Shaping a minibinder against a NUDIX hydrolase

The surface this binder covered on its target, a NUDIX hydrolase, was a largely hydrophobic patch of strands and neighbouring helices, with a few charged residues at the rim. The binder, 64 residues long, lay across it with its first and third helices. Every structure and every effect on binding described here was computed, not measured.

Target sequence: MKPQLILIAGPYRSGTNGNPDRIADNLLRLERAAWAVYQRGHMPMIAEWVSLPLARMAGSVGIGDAVSEAFLYPVAHRMIQQCDSILRIDGESKGADADVNAARELGLPVYYCVDDIPAAAARSCSIE

Starting binder: MTLAQRHAALMIKAMRGVLGDAFSDDMDRDIRRFHRELAERGPSEDAMADIRNFLADLLEKHLG

The predicted pose of the binder on its target:
Amino acid sequence: MKPQLILIAGPYRSGTNGNPDRIADNLLRLERAAWAVYQRGHMPMIAEWVSLPLARMAGSVGIGDAVSEAFLYPVAHRMIQQCDSILRIDGESKGADADVNAARELGLPVYYCVDDIPAAAARSCSIE
Amino acid sequence: MTLAQRHAALMIKAMRGVLGDAFSDDMDRDIRRFHRELAERGPSEDAMADIRNFLADLLEKHLG
């Protein structure tokens, strides 16, 4: 398949009760999925890569506070409009569910497992 | 557009949408350079952490 820009969506603050270690674990899970997508020749995108630095500059006192929430959801919604598909990783997340709904409204493929994502075209493919 | 260029453009659009006039041509250039260099190196274990740290470092450099 042609190389895609894939939004990685999943729990970030969900199930953490604001615990910084649990939030960091969720980011690592997002990044593990992103890495697997990257190894398949696609480009992953995680909204938190953008929203967290912005929230921190705006005076966020930590991951998962009200300021970081104000940045997370608007940024993710805008990003899906520029992506080719979405990978929804496991875990309860209203934000990730909203991302999937937005992807479906745009007619974009929705993946639930990295293994369901076809690898990008081999280097022998030149033009699609 | 290459995938690296699309990724950079996505980040630039998101950053500009939030930062407005605070987003500069120098930031645009640094984001595009970062993604070009990332693509040239190819996949590595550190790529996700590099992306994660890049925007924080960019904001500190230009706006900090």

The first variant carried Glu45→Tyr, in the binder's loop before helix 3, and the change seemed to hurt predicted binding. The glutamate had only grazed the target's Trp35, whereas tyrosine packed against it. That extra contact did not explain the loss, and the starting design remained the current lead.

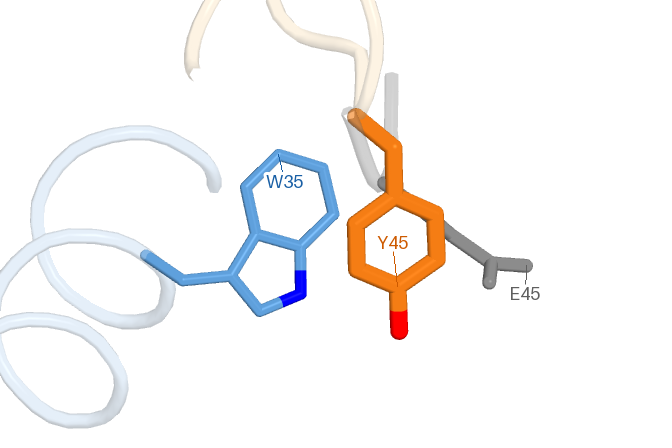
Glu45→Tyr beside the target's Trp35, with the old side chain in gray, the new one in orange and target residues in blue. Throughout, dashed lines are the polar contacts of just the one model drawn; the text counts only contacts that most of the models share.

Next came His7→Ser in helix 1 together with Pro43→Ala in the loop, and the computed verdict was beneficial. Histidine had rested on the target's Leu5, Met43 and Met45, while serine reached only Met43. Alanine kept the proline's contacts with the target's Trp35 and Tyr38. Less bulk or a more flexible loop may have helped the binder settle, but neither mutation could be credited alone. Both were carried forward in the current lead.

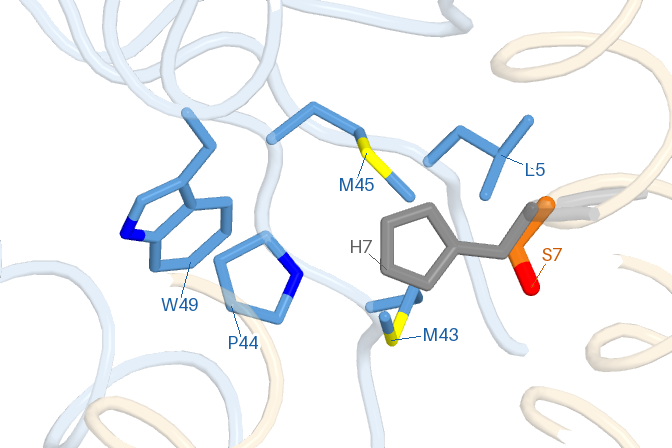
His7→Ser with the target's Leu5, Met43, Pro44, Met45 and Trp49.

After Lys13→Arg in helix 1, predicted binding was about the same. Both long, positive side chains lay against the target's Gln82, so arginine apparently offered nothing new. Lysine stayed.

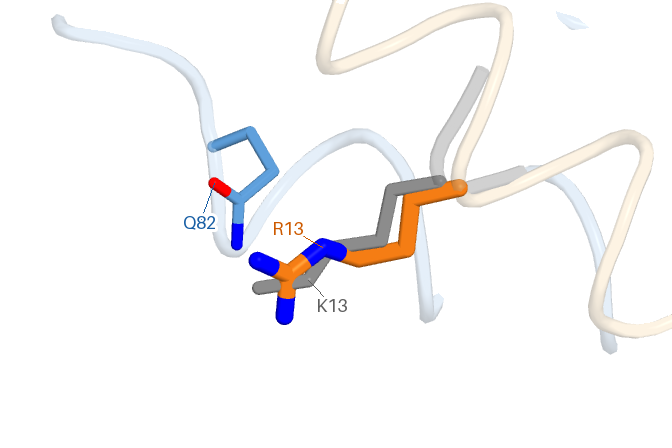
Lys13→Arg beside the target's Gln82.

The modelled outcome of Ile51→Val with Leu55→Trp, both in helix 3, was a loss. Valine still touched the target's Trp49, but tryptophan exchanged leucine's contacts with the target's Val50 and Pro53 for Met45 and Trp49. Contacts along the binder's helix 1 changed too. The large ring may have disturbed the fit, though the shorter valine could also have contributed. The pair was dropped.

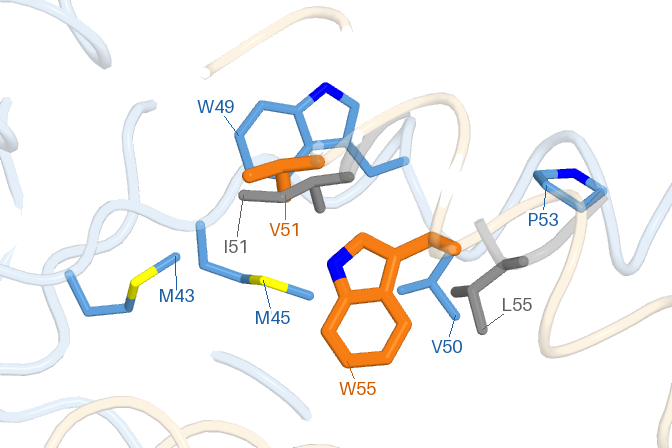
Leu55→Trp and Ile51→Val near the target's Met45, Trp49, Val50 and Pro53.

Combining Leu10→Arg in helix 1 with Arg52→Ser in helix 3 seemed to hurt predicted binding badly. Leucine had sat among the target's Leu5, Met45, Met79 and Gln82, and Arg52 had packed on the target's Trp49 and formed a salt bridge with its Glu31. The variant could not be placed reliably on the target and was discarded. Putting a charge on a greasy patch and removing a salt bridge were both plausible causes.

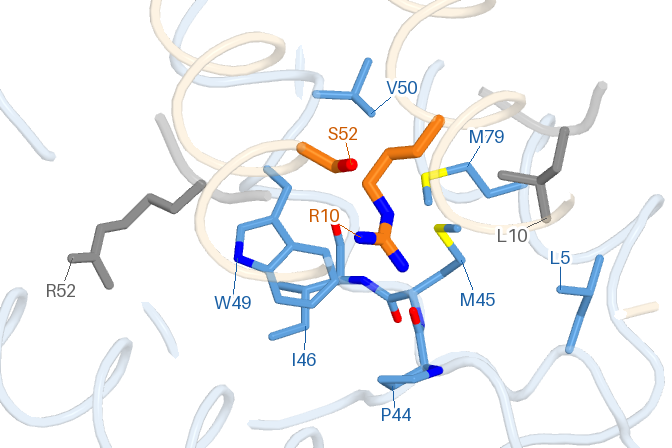
Leu10→Arg and Arg52→Ser laid onto the earlier design's pose, near the target's Leu5, Met45, Trp49 and Met79.

For Leu38→Asn in helix 2, the computed verdict was strongly detrimental. Leucine had only brushed the target's Tyr38 and Met43, and asparagine brushed Tyr38 alone, yet several helix 1 contacts disappeared. The leucine may have supported the binder's own helical packing, a job poorly suited to a polar amide. It was retained.

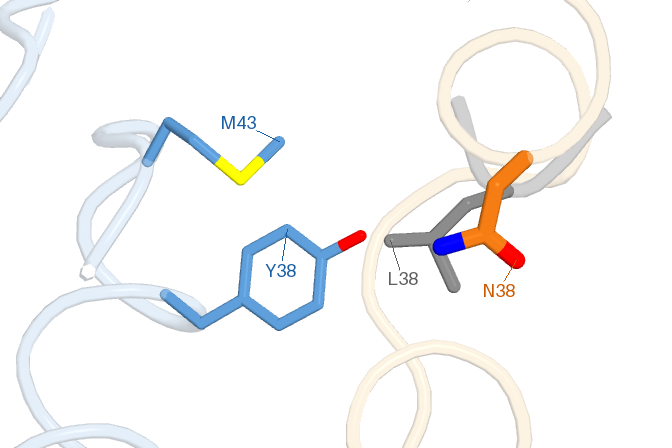
Leu38→Asn near the target's Tyr38 and Met43.

Predicted binding after Met48→Tyr in helix 3 was sharply reduced. Methionine had nestled among the target's Glu31, Ala34, Trp35, Tyr38, Pro44 and Trp49. Tyrosine kept these contacts except Tyr38, while helix 1 lost some of its own. A flexible side chain probably fitted this pocket better than a rigid ring, and methionine stayed.

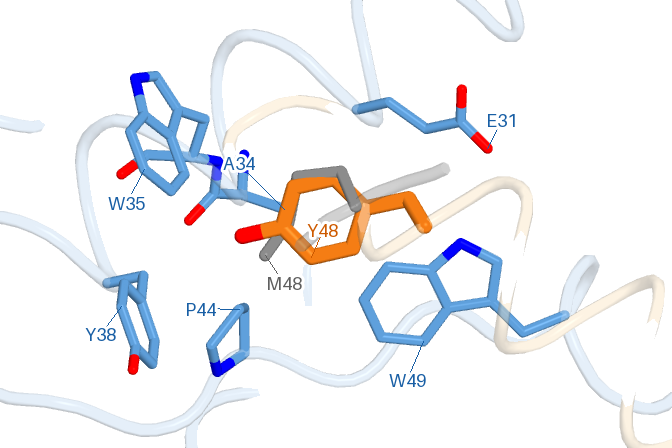
Met48→Tyr among the target's Glu31, Ala34, Trp35, Tyr38, Pro44 and Trp49.

The modelled outcome of Glu45→Ala in the loop was essentially no change. In the current lead the glutamate packed on the target's Trp35, which alanine hardly reached. That contact appeared dispensable, but without a gain the mutation was not kept.

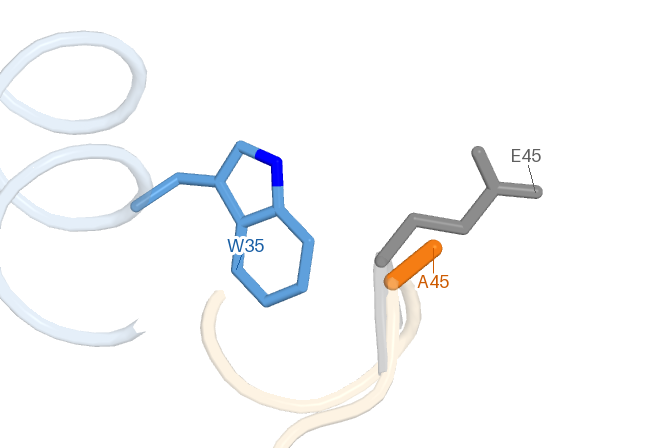
Glu45→Ala beside the target's Trp35.

The Glu45→Asp change seemed to do nothing to predicted binding. The shorter acid still lay against the target's Trp35. This position apparently tolerated smaller side chains, charged or not, better than it had tolerated tyrosine. Glutamate remained.

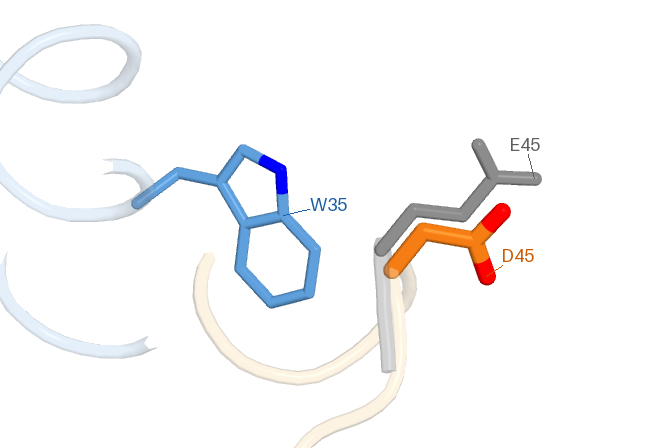
Glu45→Asp beside the target's Trp35.

Leu38→Trp in helix 2 drew a strongly detrimental computed verdict. Where leucine had made only glancing contact, tryptophan packed on the target's Tyr38, Met43 and Pro44 and added a backbone hydrogen bond with Tyr38. Meanwhile, the binder's Leu3, Arg6 and Lys13 lost contacts. Together with the asparagine result, this suggested that the site needed both leucine's greasiness and its moderate size. The variant was set aside.

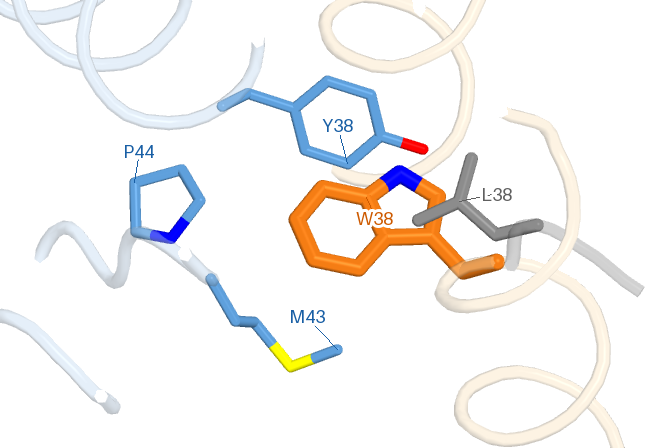
Leu38→Trp with the target's Tyr38, Met43 and Pro44.

After Ser44→Asp in the loop, predicted binding was effectively unchanged. Either residue only skimmed the target's Trp35 and Tyr38, so the new charge probably had little to interact with. Serine was kept.

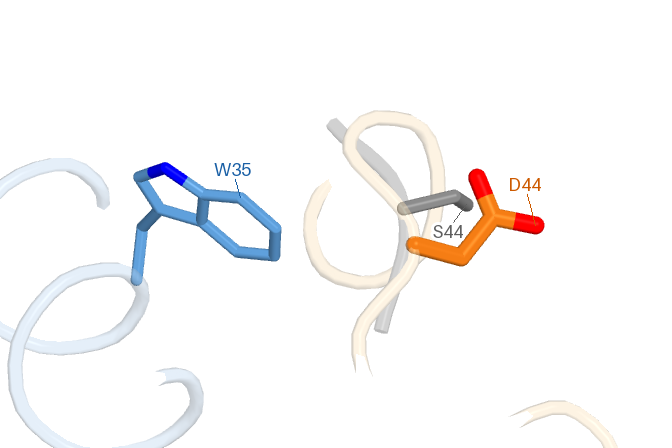
Ser44→Asp near the target's Trp35.

For Ile51→Leu in helix 3, the modelled outcome was no real change. Leucine preserved the contact with the target's Trp49 and also reached its Tyr38, while helix 1 gave up some packing. The two similarly sized hydrophobic residues looked interchangeable here, and the current lead stood.

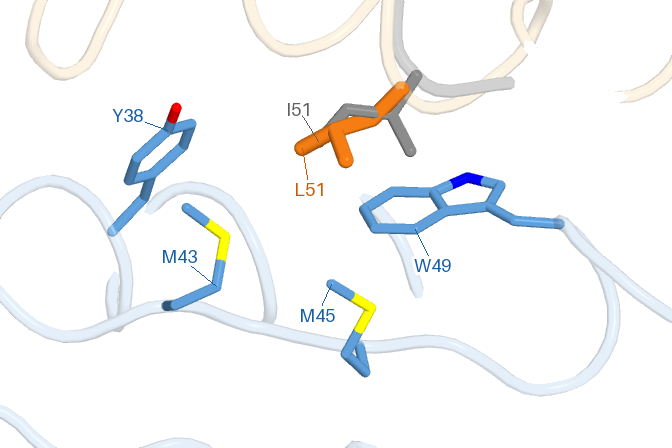
Ile51→Leu with the target's Tyr38, Met43, Met45 and Trp49.

The Leu10→Asn change in helix 1 seemed to help predicted binding. The binder shifted on the target, and position 10 left the target's Met45, Met79 and Gln82. Asparagine instead packed on the target's Leu5 and Met43 and hydrogen-bonded to the backbone of its Pro3. The binder's Ala14 moved onto the target's Leu5 and Met45, covering part of leucine's former ground. A compact polar residue may have allowed a better seating of the helix. This variant became the current lead.

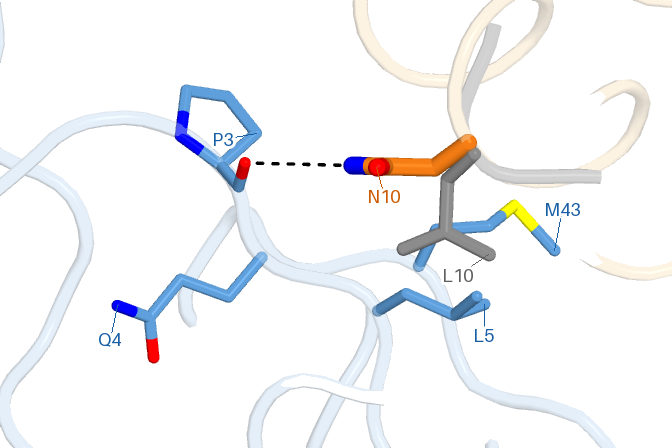
Leu10→Asn with the old binder laid onto the new pose, near the target's Pro3, Gln4, Leu5 and Met43.

The computed verdict on Leu55→Phe in helix 3 was inconsequential. Leucine now touched just the target's Trp49, and phenylalanine extended that to Met45 and Val50, but the binder's Met48 and Ala56 each lost a contact. The gains and losses may have cancelled, and leucine stayed.

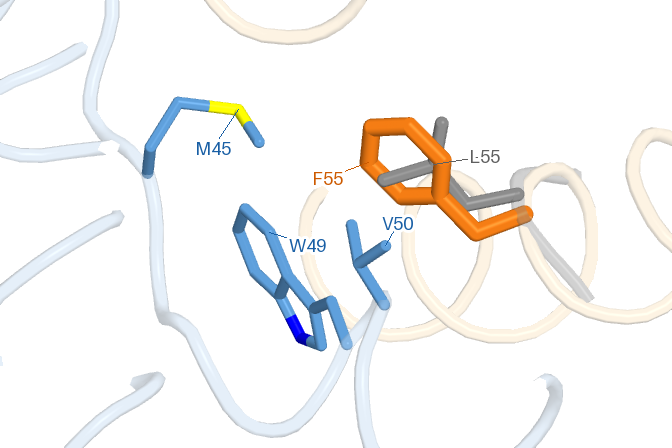
Leu55→Phe with the target's Met45, Trp49 and Val50.

Predicted binding after Asn10→Ser in helix 1 was about the same. Serine kept the packing on the target's Leu5 and Met43 without the hydrogen bond to its Pro3. That bond was therefore unlikely to explain asparagine's advantage over leucine, and small size or polarity probably mattered more. Asparagine remained.

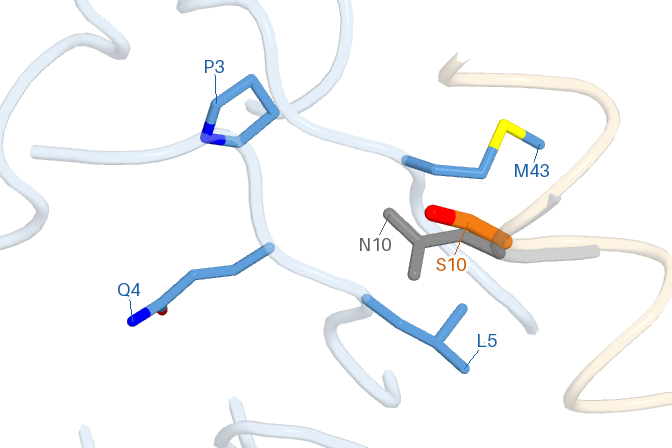
Asn10→Ser near the target's Pro3, Gln4, Leu5 and Met43.

The modelled outcome of Leu63→Pro, at the end of helix 3, was a large loss. Leucine had lightly touched the target's Leu54 and Met57. Proline made no lasting contact, and the binder's distant Asn10 lost its hydrogen bond. Proline lacks the backbone hydrogen a helix relies on, so it may have unsettled the binder's fold. It was not adopted.

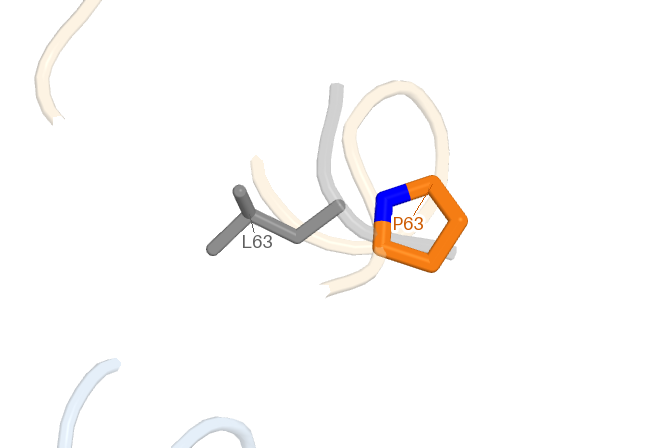
Leu63→Pro with the old binder laid onto the new pose and no target residue close enough to be drawn.

Pairing Ser7→Trp with Met11→Val, both in helix 1, seemed to hurt predicted binding severely. Serine had only grazed the target's Met43, whereas tryptophan packed on its Leu5, Met43 and Met45 and hydrogen-bonded to its Pro44 backbone. Valine gave up most of methionine's contact with the target's Met45, and the binder's Asn10 lost its hold on the target's Pro3 and Met43. Bulk at position 7 may have displaced the helix, but valine's shorter reach and weaker helix preference could equally have mattered. The pair was dropped.

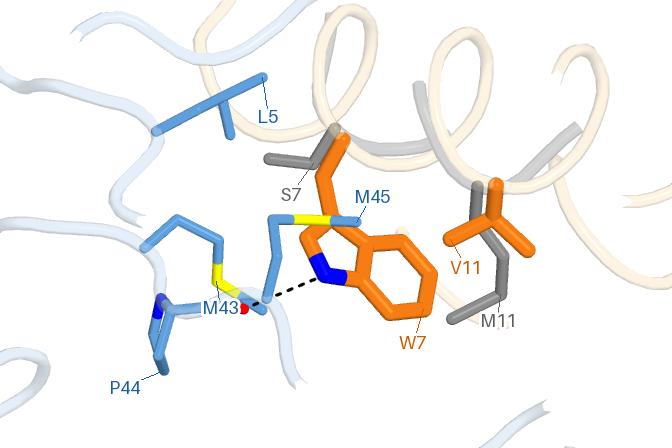
Ser7→Trp and Met11→Val with the old binder laid onto the new pose, near the target's Leu5, Met43, Pro44 and Met45.

The best design overall carried His7→Ser, Leu10→Asn and Pro43→Ala. It was predicted to bind far better than the starting binder, with a confidently modelled interface.

Final binder: MTLAQRSAANMIKAMRGVLGDAFSDDMDRDIRRFHRELAERGASEDAMADIRNFLADLLEKHLG

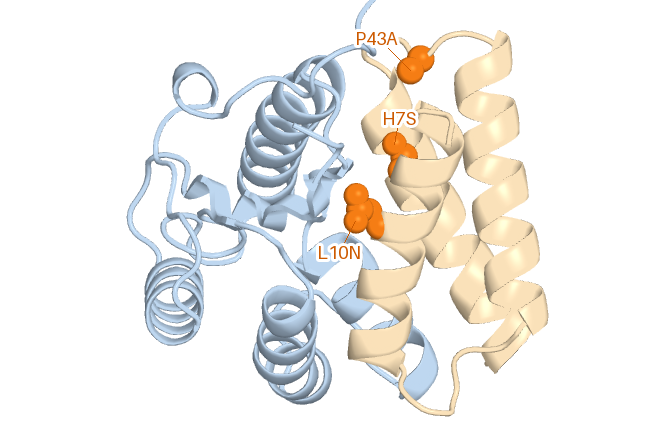
The whole final complex, with the target in pale blue, the binder in pale orange and side chains that differ from the start as orange spheres.

For this target, the predictions favored a binder whose helix 3 placed a flexible Met48 in the pocket around the target's Trp35, Tyr38 and Trp49. Beside it they accepted isoleucine or leucine at binder position 51 and leucine or phenylalanine at 55, both against the target's Trp49. The binder's Arg52 paired with the target's Glu31, though its value was never tested alone, and the binder's Leu59 covered the target's Val50, Pro53 and Leu54.

On helix 1, the predictions favored a small polar residue at position 10, asparagine or serine, over the target's Leu5 and Met43, with the binder's Met11 and Ala14 on the target's Met45. Serine at binder position 7 and alanine at 43 were favored as a pair. Leucine was preferred at 38 and 63 despite little target contact, while 13, 44 and 45 tolerated modest swaps.

The predictions argued against tyrosine at binder positions 45 and 48, asparagine or tryptophan at 38, and proline at 63. They also disfavored the pairs Val51 with Trp55, Arg10 with Ser52, and Trp7 with Val11. Large aromatic residues often added contacts without improving predicted binding, which suggested that the seating of the whole binder mattered more than the reach of any one side chain.